Design review of a nanobody against a bacterial PaaI family thioesterase

Target, the PaaI family thioesterase: MSQERVDSLNEFAREKHPGLVGVELLSCGPEEVTGRLDVRAELVAGTGFLWAPVVVTLADWLCAAGTPLHTPDGSSFTTIEFKSNFLGTVREGGAIFGRARPVHAGRTTQVWDVEVSDEGSGRTIALFRATQMILPPRS

Starting nanobody, numbered sequentially along its chain: QVQLVESGGALVQPGGSLRLSCAASGFTFKIYGMRWYRQAPGKEREWVAGMLVKNDETSYEDSVKGRFTISRDDARNTVYLQMNSLKPEDTAVYYCNVLSPEEYWGQGTQVTVSS

Predicted starting complex, target first:
């Protein structure tokens, strides 16, 4: 469990890009990180559907929230690659839910998968994968 | 402890109706979505209907639109699936699914549509 970590990360993010976009972290553990986001008017494209990079913001933040749980104290990380396949979308007034899981947690790299779904229906709207490079402390 | 209990599955004739219920109990967590899935013998489990909890927006798989209605009773923490104009193709085990930070599944209730 890690309600303290969830609360701390949500507070940290409040004035940063994930918080400004509206990402809310819901759970954060070594095997799974979850979060959500309400689809408000400012986040939709001219078509009325959710702007695709917003989905990436949710997914990337979930990976970033989970990465430290597999990273030695004193080390840092940076994202070196991600990819998203968009399989559906959500209208203004809807919400999206993300579930991130590590698929590889090594000494020098981590790979995380995120499934993003329509919060109401449960249909998958995106599949996302990120690679984190683990950076040793500077001497 | 969280439990999801489906009920209401039965044997009915084509053209008949059933109402399925899914009672959620033991919540200490926020619920974001409530859904029904079904699985026919030898087939993959498929989504049927869903409801977004924050505003009660509903959605349906194409083959059930106009025949099935998802609804809920907040006071009882129960979600329903009203199934009308049932067809033999609707025969399946119906599962309740509740989304929270964790995802929960019921054990299923059998619906059989047969002469």
């Amino acid at each position: 469990m890690s309600q303290e970590r969830v609360d701390s990360l949500n507070e940290f993010a409040r004035e940063k890009h994930p918080g400004l976009v509206g990402v809310e972290l819901l759970s954060c553990g070594p095997e799974e990180v979850t979060g959500r986001l309400d689809v408000r008017a400012e986040l939709v494209a001219g078509t009325g559907f959710l702007w695709a990079p917003v989905v990436v913001t949710l997914a990337d933040w979930l990976c970033a929230a989970g990465t430290p749980l597999h990273t030695p104290d004193g080390s840092s990380f940076t994202t070196i690659e991600f990819k998203s396949n968009f399989l559906g979308t959500v209208r203004e007034g809807g919400a999206i839910f993300g579930r991130a899981r590590p698929v590889h947690a090594g000494r020098t790299t981590q790979v995380w998968d995120v499934e993003v779904s329509d919060e109401g229906s449960g249909r998958t709207i995106a599949l996302f994968r990120a690679t984190q490079m683990i950076l040793p402390p500077r001497s | 402890q969280v439990q999801l209990v489906e009920s209401g599955g039965a044997l009915v004739q084509p053209g008949g109706s059933l109402r399925l219920s899914c009672a959620a109990s033991g919540f200490t967590f926020k619920i974001y979505g409530m859904r029904w899935y079904r699985q026919a013998p030898g087939k993959e489990r498929e989504w049927v209907a869903g409801m977004l909890v924050k505003n009660d927006e509903t959605s349906y798989e194409d083959s059930v639109k106009g025949r099935f209605t998802i609804s809920r009773d907040d006071a009882r923490n129960t979600v329903y699936l009203q199934m009308n104009s049932l067809k033999p193709e609707d025969t399946a085990v119906y599962y309740c699914n509740v989304l929270s930070p964790e995802e929960y599944w019921g054990q299923g209730t059998q619906v059989t549509v047969s002469s």

All structures here were modeled, so every effect on binding is a prediction rather than a measurement.

The first mutant combined glutamate 57 to arginine in CDR2 with proline 101 to valine and glutamate 102 to valine in CDR3. It was predicted to bind less avidly than the parent, the best design so far. Pro101 had rested against target Leu26 and made a backbone hydrogen bond to target Arg99, while the glutamates only grazed the target. The mutant had no reliable pose, and no single edit could be blamed.

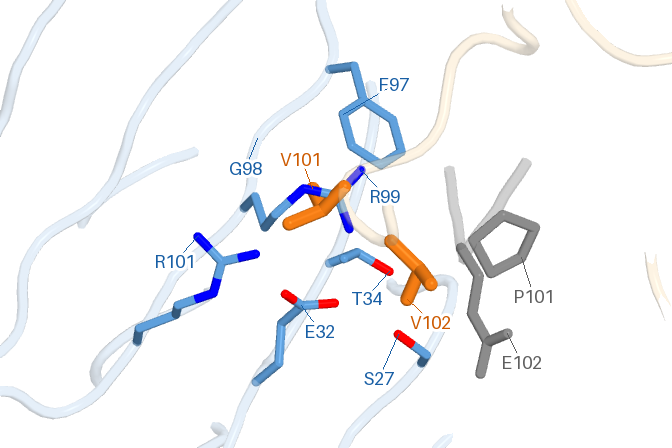
Proline 101 to valine and glutamate 102 to valine, overlaid on the parent's pose near target Thr34, Phe97 and Arg99, with old side chains gray, new ones orange and target residues blue. Dashes in these pictures mark polar contacts in a single prediction; the text follows the consensus of the predictions, so the two can differ.

After asparagine 55 to serine in CDR2, predicted binding was reduced. Asn55 had hydrogen-bonded to the backbone of target Gly93. The shorter serine may have fallen out of reach, although the mutant could not be placed with confidence.

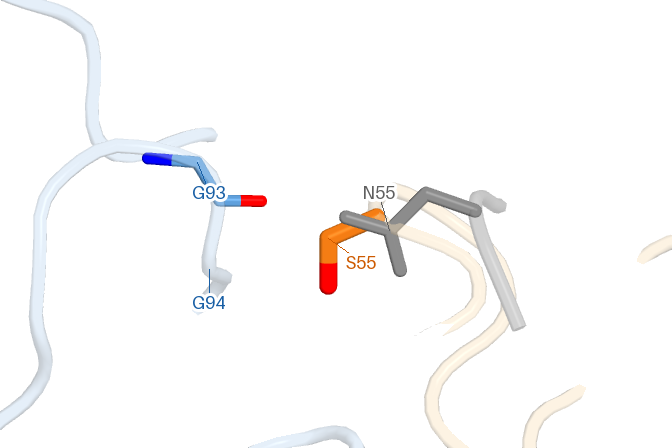
Asparagine 55 to serine, overlaid on the parent's pose beside target Gly93 and Gly94.

Checked in silico, lysine 54 to leucine in CDR2 looked like a downgrade. Lys54 had formed a salt bridge with target Asp38 and hydrogen bonds to the backbone of target Gly93 and Gly94. A leucine side chain can do neither, which probably explained why no dependable pose emerged.

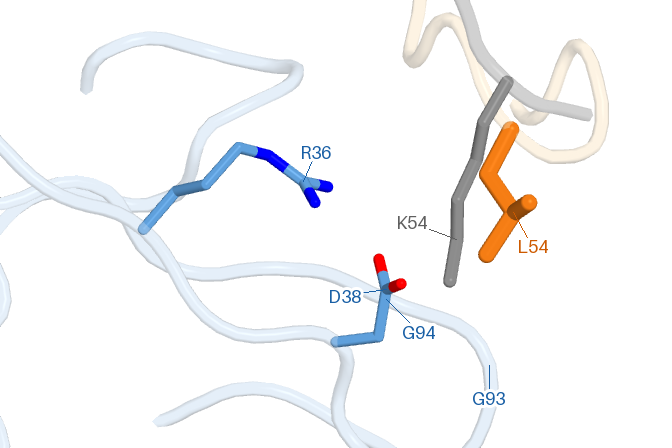
Lysine 54 to leucine, overlaid on the parent's pose near target Asp38, Gly93 and Gly94.

Tyrosine 32 to glutamate in CDR1 weakened the modeled interaction. The tyrosine had lain against target Leu26, Arg36 and Glu119. Glutamate removed the ring and may have been repelled by Glu119, but its pose was too uncertain to tell.

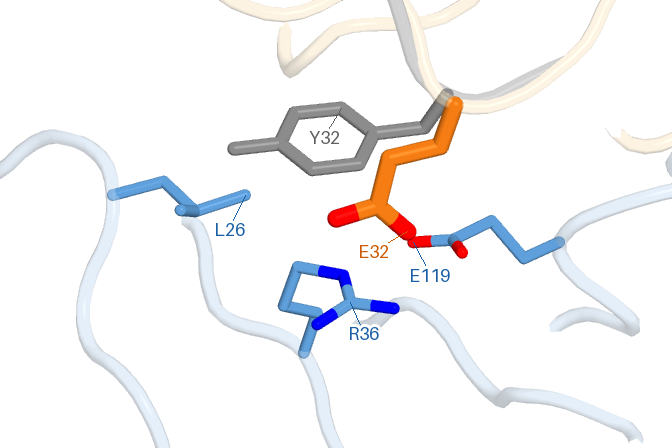
Tyrosine 32 to glutamate, overlaid on the parent's pose near target Leu26, Arg36 and Glu119.

Phenylalanine 29 to serine in CDR1 yielded a binder predicted to grip far more firmly, and it became the parent. Neither residue touched the target consistently, so contacts did not explain the gain. Phenylalanine here often tucks into the nanobody's own fold, and replacing it may have let the loop settle differently.

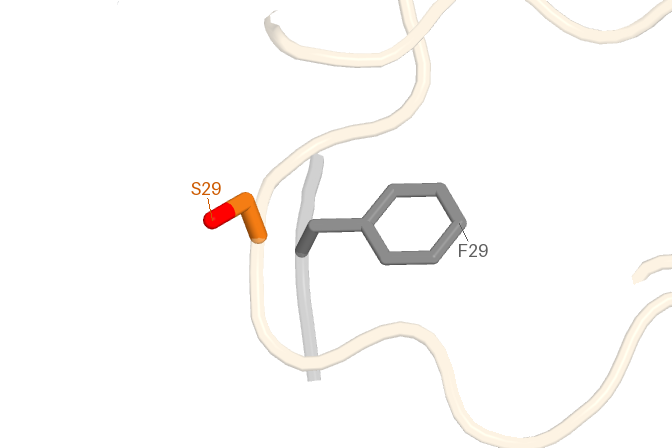
Phenylalanine 29 to serine, with no target residue close enough to draw.

The tyrosine 32 to tryptophan mutant was expected to bind far less avidly than this parent. No credible pose replaced the tyrosine's contacts with target Leu26, Arg36 and Glu119. Tryptophan kept the aromatic character, but its larger ring system may not have fitted among them.

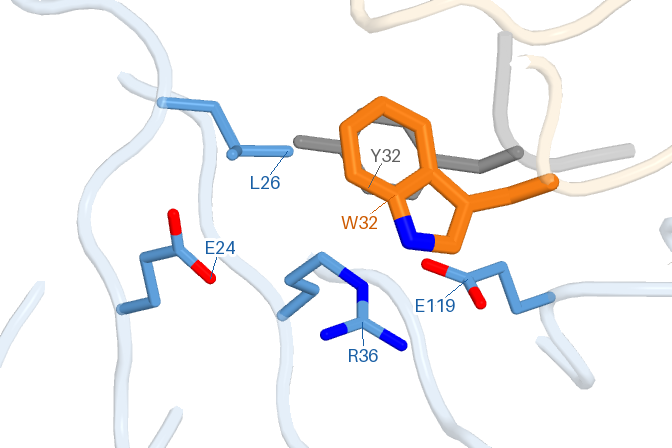
Tyrosine 32 to tryptophan near target Leu26, Arg36 and Glu119.

Following proline 101 to threonine in CDR3, predicted binding improved, and the edit was kept. In this parent, Pro101 lay against target Leu26 and its backbone hydrogen bond went to target Thr34. Threonine preserved both, so no new contact accounted for the gain. Releasing proline's backbone constraint may have eased the fit.

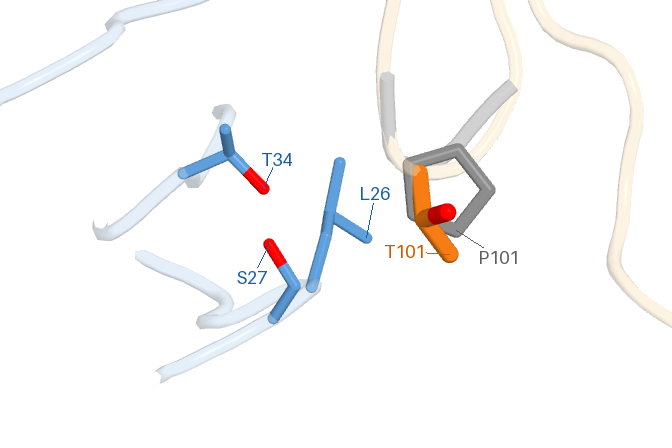
Proline 101 to threonine beside target Leu26, Ser27 and Thr34.

Tyrosine 32 to asparagine and glycine 33 to alanine in CDR1, with glutamate 102 to arginine in CDR3, looked like an upgrade in silico, and all three were carried forward. Asn32 retained only the contact with target Arg36, while Ala33 nestled against target Glu119, which glycine had merely brushed. Binder Glu102 had sat near the like charge of target Glu32. Arginine removed that pairing, though it only skimmed target Glu32 and Phe97.

Elsewhere in the binder, Trp47 moved its hydrogen bond from the backbone of target Ser121 to that of Gly120, and Arg35 lost its contacts with both. Lys54 regained close contact with target Asp38, and Asn55 its bond to target Gly93. Charge relief and a snugger fit at binder position 33 were both plausible causes, but no edit was isolated.

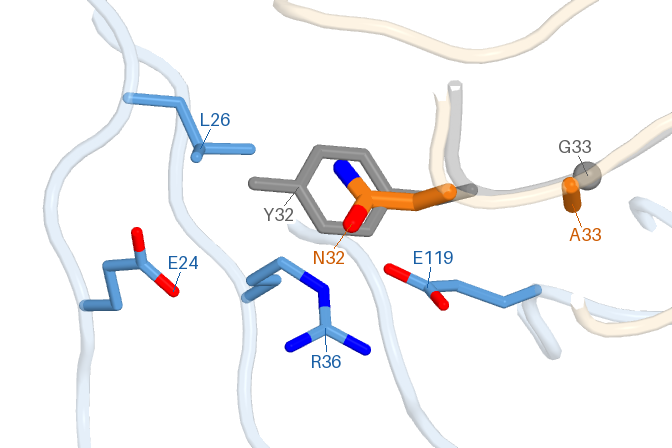
Tyrosine 32 to asparagine and glycine 33 to alanine near target Leu26, Arg36 and Glu119.

Leucine 99 to threonine in CDR3 weakened the predicted interaction. Leucine had leaned on target Phe97 and Glu119, whereas threonine left Phe97 and scarcely reached Glu119. Binder Arg35 picked up a contact with target Gly122, but Trp47 lost its bond to target Gly120. The smaller, more polar side chain probably gave up useful hydrophobic packing.

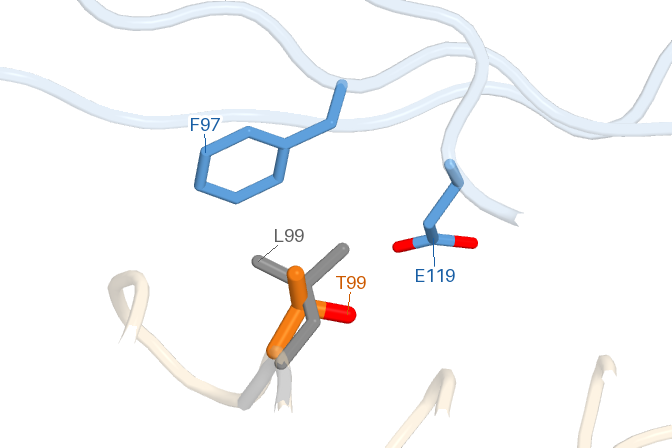
Leucine 99 to threonine beside target Phe97 and Glu119.

Arginine 35 to glutamine in CDR1 gave a binder computed to hold on far less firmly. Arg35 had hydrogen-bonded to the backbone of target Glu119, and the mutant had no trustworthy pose. Glutamine can also donate hydrogen bonds, so arginine's reach or its charge beside this acidic stretch may have mattered.

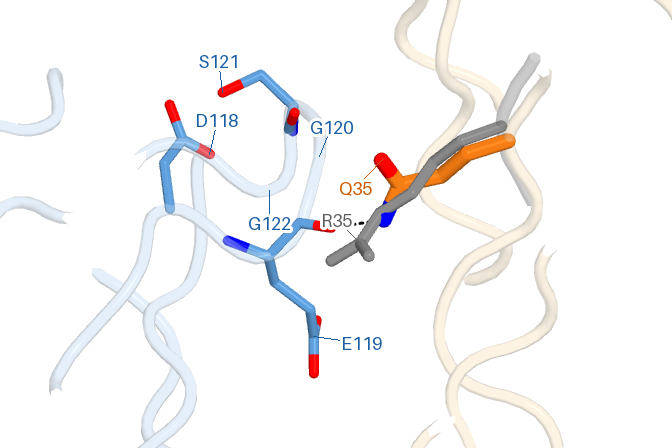
Arginine 35 to glutamine beside target Asp118 through Gly122.

The leucine 99 to arginine mutant was predicted to bind far less avidly than the parent. Arginine kept the contacts with target Phe97 and Glu119 and added a hydrogen bond to target Ser117, so the contacts alone did not explain the loss. Confining a long, charged side chain at a site suited to leucine may have cost more than the bond returned.

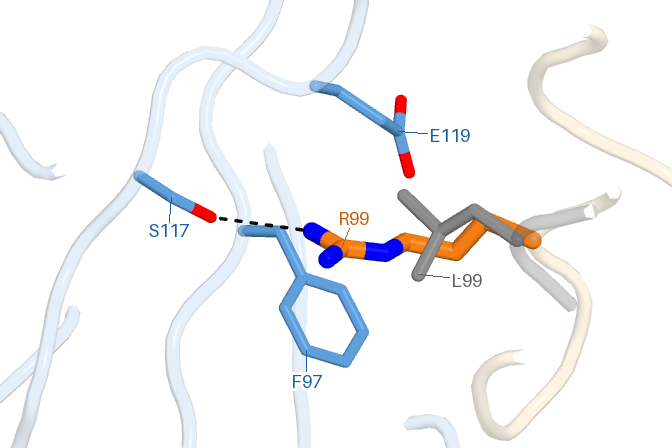
Leucine 99 to arginine near target Phe97, Ser117 and Glu119.

With leucine 99 to phenylalanine, serine 100 to isoleucine and threonine 101 to asparagine, all in CDR3, modeled binding fell sharply. Phe99 still met target Phe97 and Glu119, and Ile100 grazed only target Leu26, where serine had also brushed Phe97. Asn101 stayed against Leu26 but lost the backbone bond to target Thr34. Binder Lys54 also lost its bonds to target Gly93 and Gly94, suggesting that the combined edits disturbed the fit beyond CDR3.

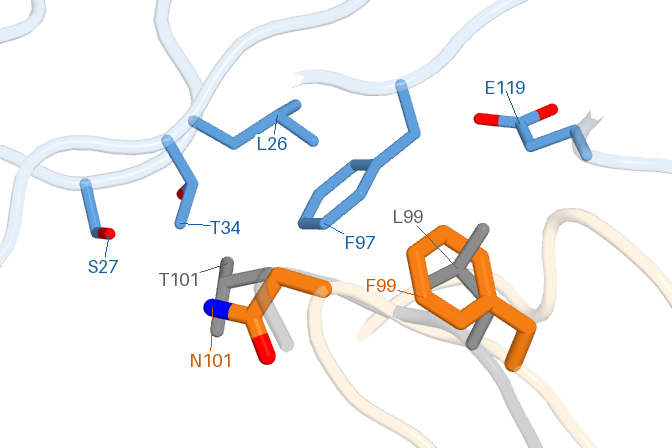
Threonine 101 to asparagine and leucine 99 to phenylalanine near target Leu26, Thr34, Phe97 and Glu119.

Alanine 33 to lysine in CDR1 looked like a major downgrade in silico. Alanine had sat against target Glu119, but the mutant adopted a different pose, with lysine forming a salt bridge to target Asp73 and hydrogen bonds to the backbone of target Pro68 and Thr71. The original site probably lacked room for lysine, despite the favorable charge.

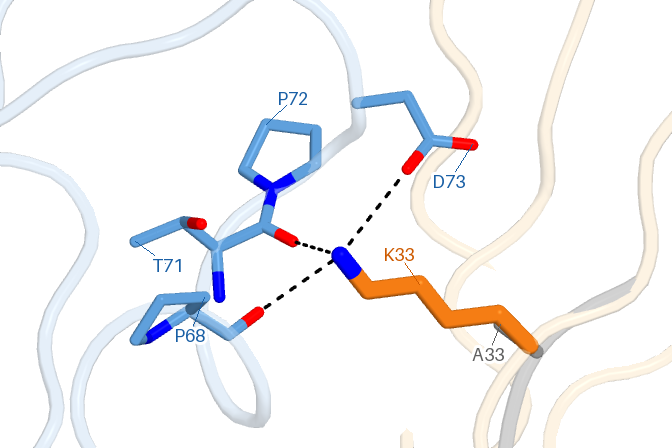
Alanine 33 to lysine near target Pro68, Thr71 and Asp73, with the parent overlaid on the mutant's pose.

Asparagine 32 to tyrosine and arginine 35 to glycine in CDR1, together with serine 59 to lysine in CDR2, greatly weakened the predicted interaction. In the parent, Asn32 touched target Arg36, Arg35 bonded to target Glu119 and Ser59 just reached target Gly120. The mutant found no convincing pose. Losing Arg35 was a reasonable suspect, given the glutamine result, but the edits could not be separated.

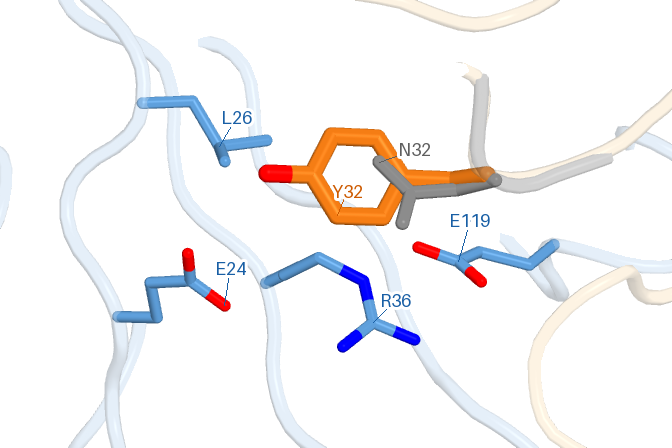
Asparagine 32 to tyrosine, overlaid on the parent's pose near target Leu26, Arg36 and Glu119.

Arginine 35 to tryptophan produced a binder expected to grip far less firmly. Tryptophan kept the hydrogen bond to the backbone of target Glu119 and pressed against target Glu119 and Gly122. Binder Trp47 switched its bond from target Gly120 to Ser121 and Ser59 gained one to Gly120, but Tyr37 and Asn55 lost theirs to target Ser121 and Gly93. The Glu119 bond was therefore not enough, and arginine's charge or flexible shape probably counted too.

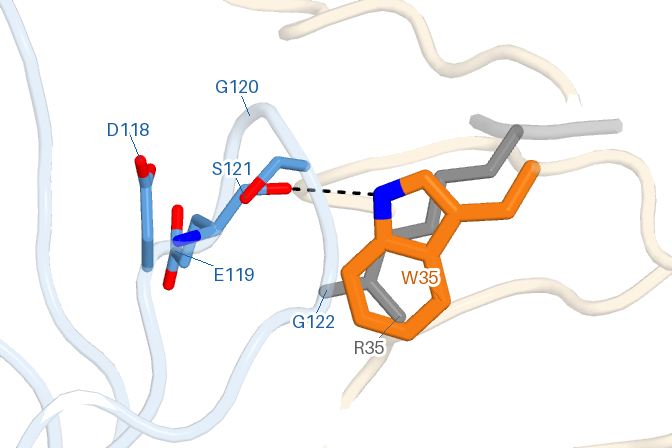
Arginine 35 to tryptophan beside target Asp118 through Gly122.

A mutant with arginine 35 to asparagine in CDR1, leucine 52 to histidine in CDR2 and threonine 101 to phenylalanine in CDR3 was predicted to bind far less avidly than the parent. These positions had supplied the bond to target Glu119, packing against target Gly94 and Glu119, and contacts with target Leu26 and Thr34, respectively. With all three altered and no reliable pose, the loss could not be apportioned.

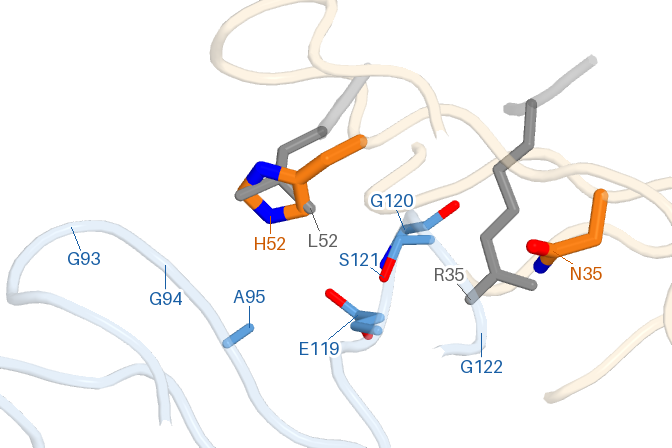
Leucine 52 to histidine and arginine 35 to asparagine, overlaid on the parent's pose near target Gly94, Glu119 and Gly120.

The best design overall carried Ser29, Asn32, Ala33, Thr101 and Arg102. Its interface was modeled with confidence, and it was predicted to bind far better than the starting nanobody.

Final sequence: QVQLVESGGALVQPGGSLRLSCAASGFTSKINAMRWYRQAPGKEREWVAGMLVKNDETSYEDSVKGRFTISRDDARNTVYLQMNSLKPEDTAVYYCNVLSTREYWGQGTQVTVSS

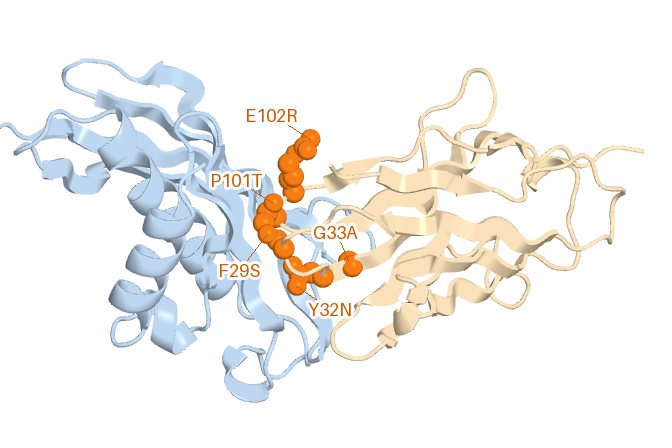
The whole final complex, with the target pale blue, the binder pale orange and side chains that differ from the start shown as orange spheres.

The predictions favored a binder that hydrogen-bonded to exposed target backbone and packed against the neighboring strands. Binder Arg35, Trp47 and Tyr37 held the target loop from Glu119 to Ser121, while Lys54 and Asn55 held target Asp38, Gly93 and Gly94. Positions 35 and 54 favored long, positive side chains, and position 55 preferred asparagine to serine. Leucine suited position 99, against target Phe97, and threonine suited position 101, against target Leu26 and Thr34. Binder Leu52 added packing but was never varied alone, and Ser29 helped without a steady contact. Asn32, a small Ala33 and Arg102 were supported only as a set.

The changes to avoid, on these predictions, were replacing binder Arg35 or Lys54, putting glutamate or tryptophan at position 32, crowding position 33 with lysine, and swapping Leu99 for a polar or charged residue.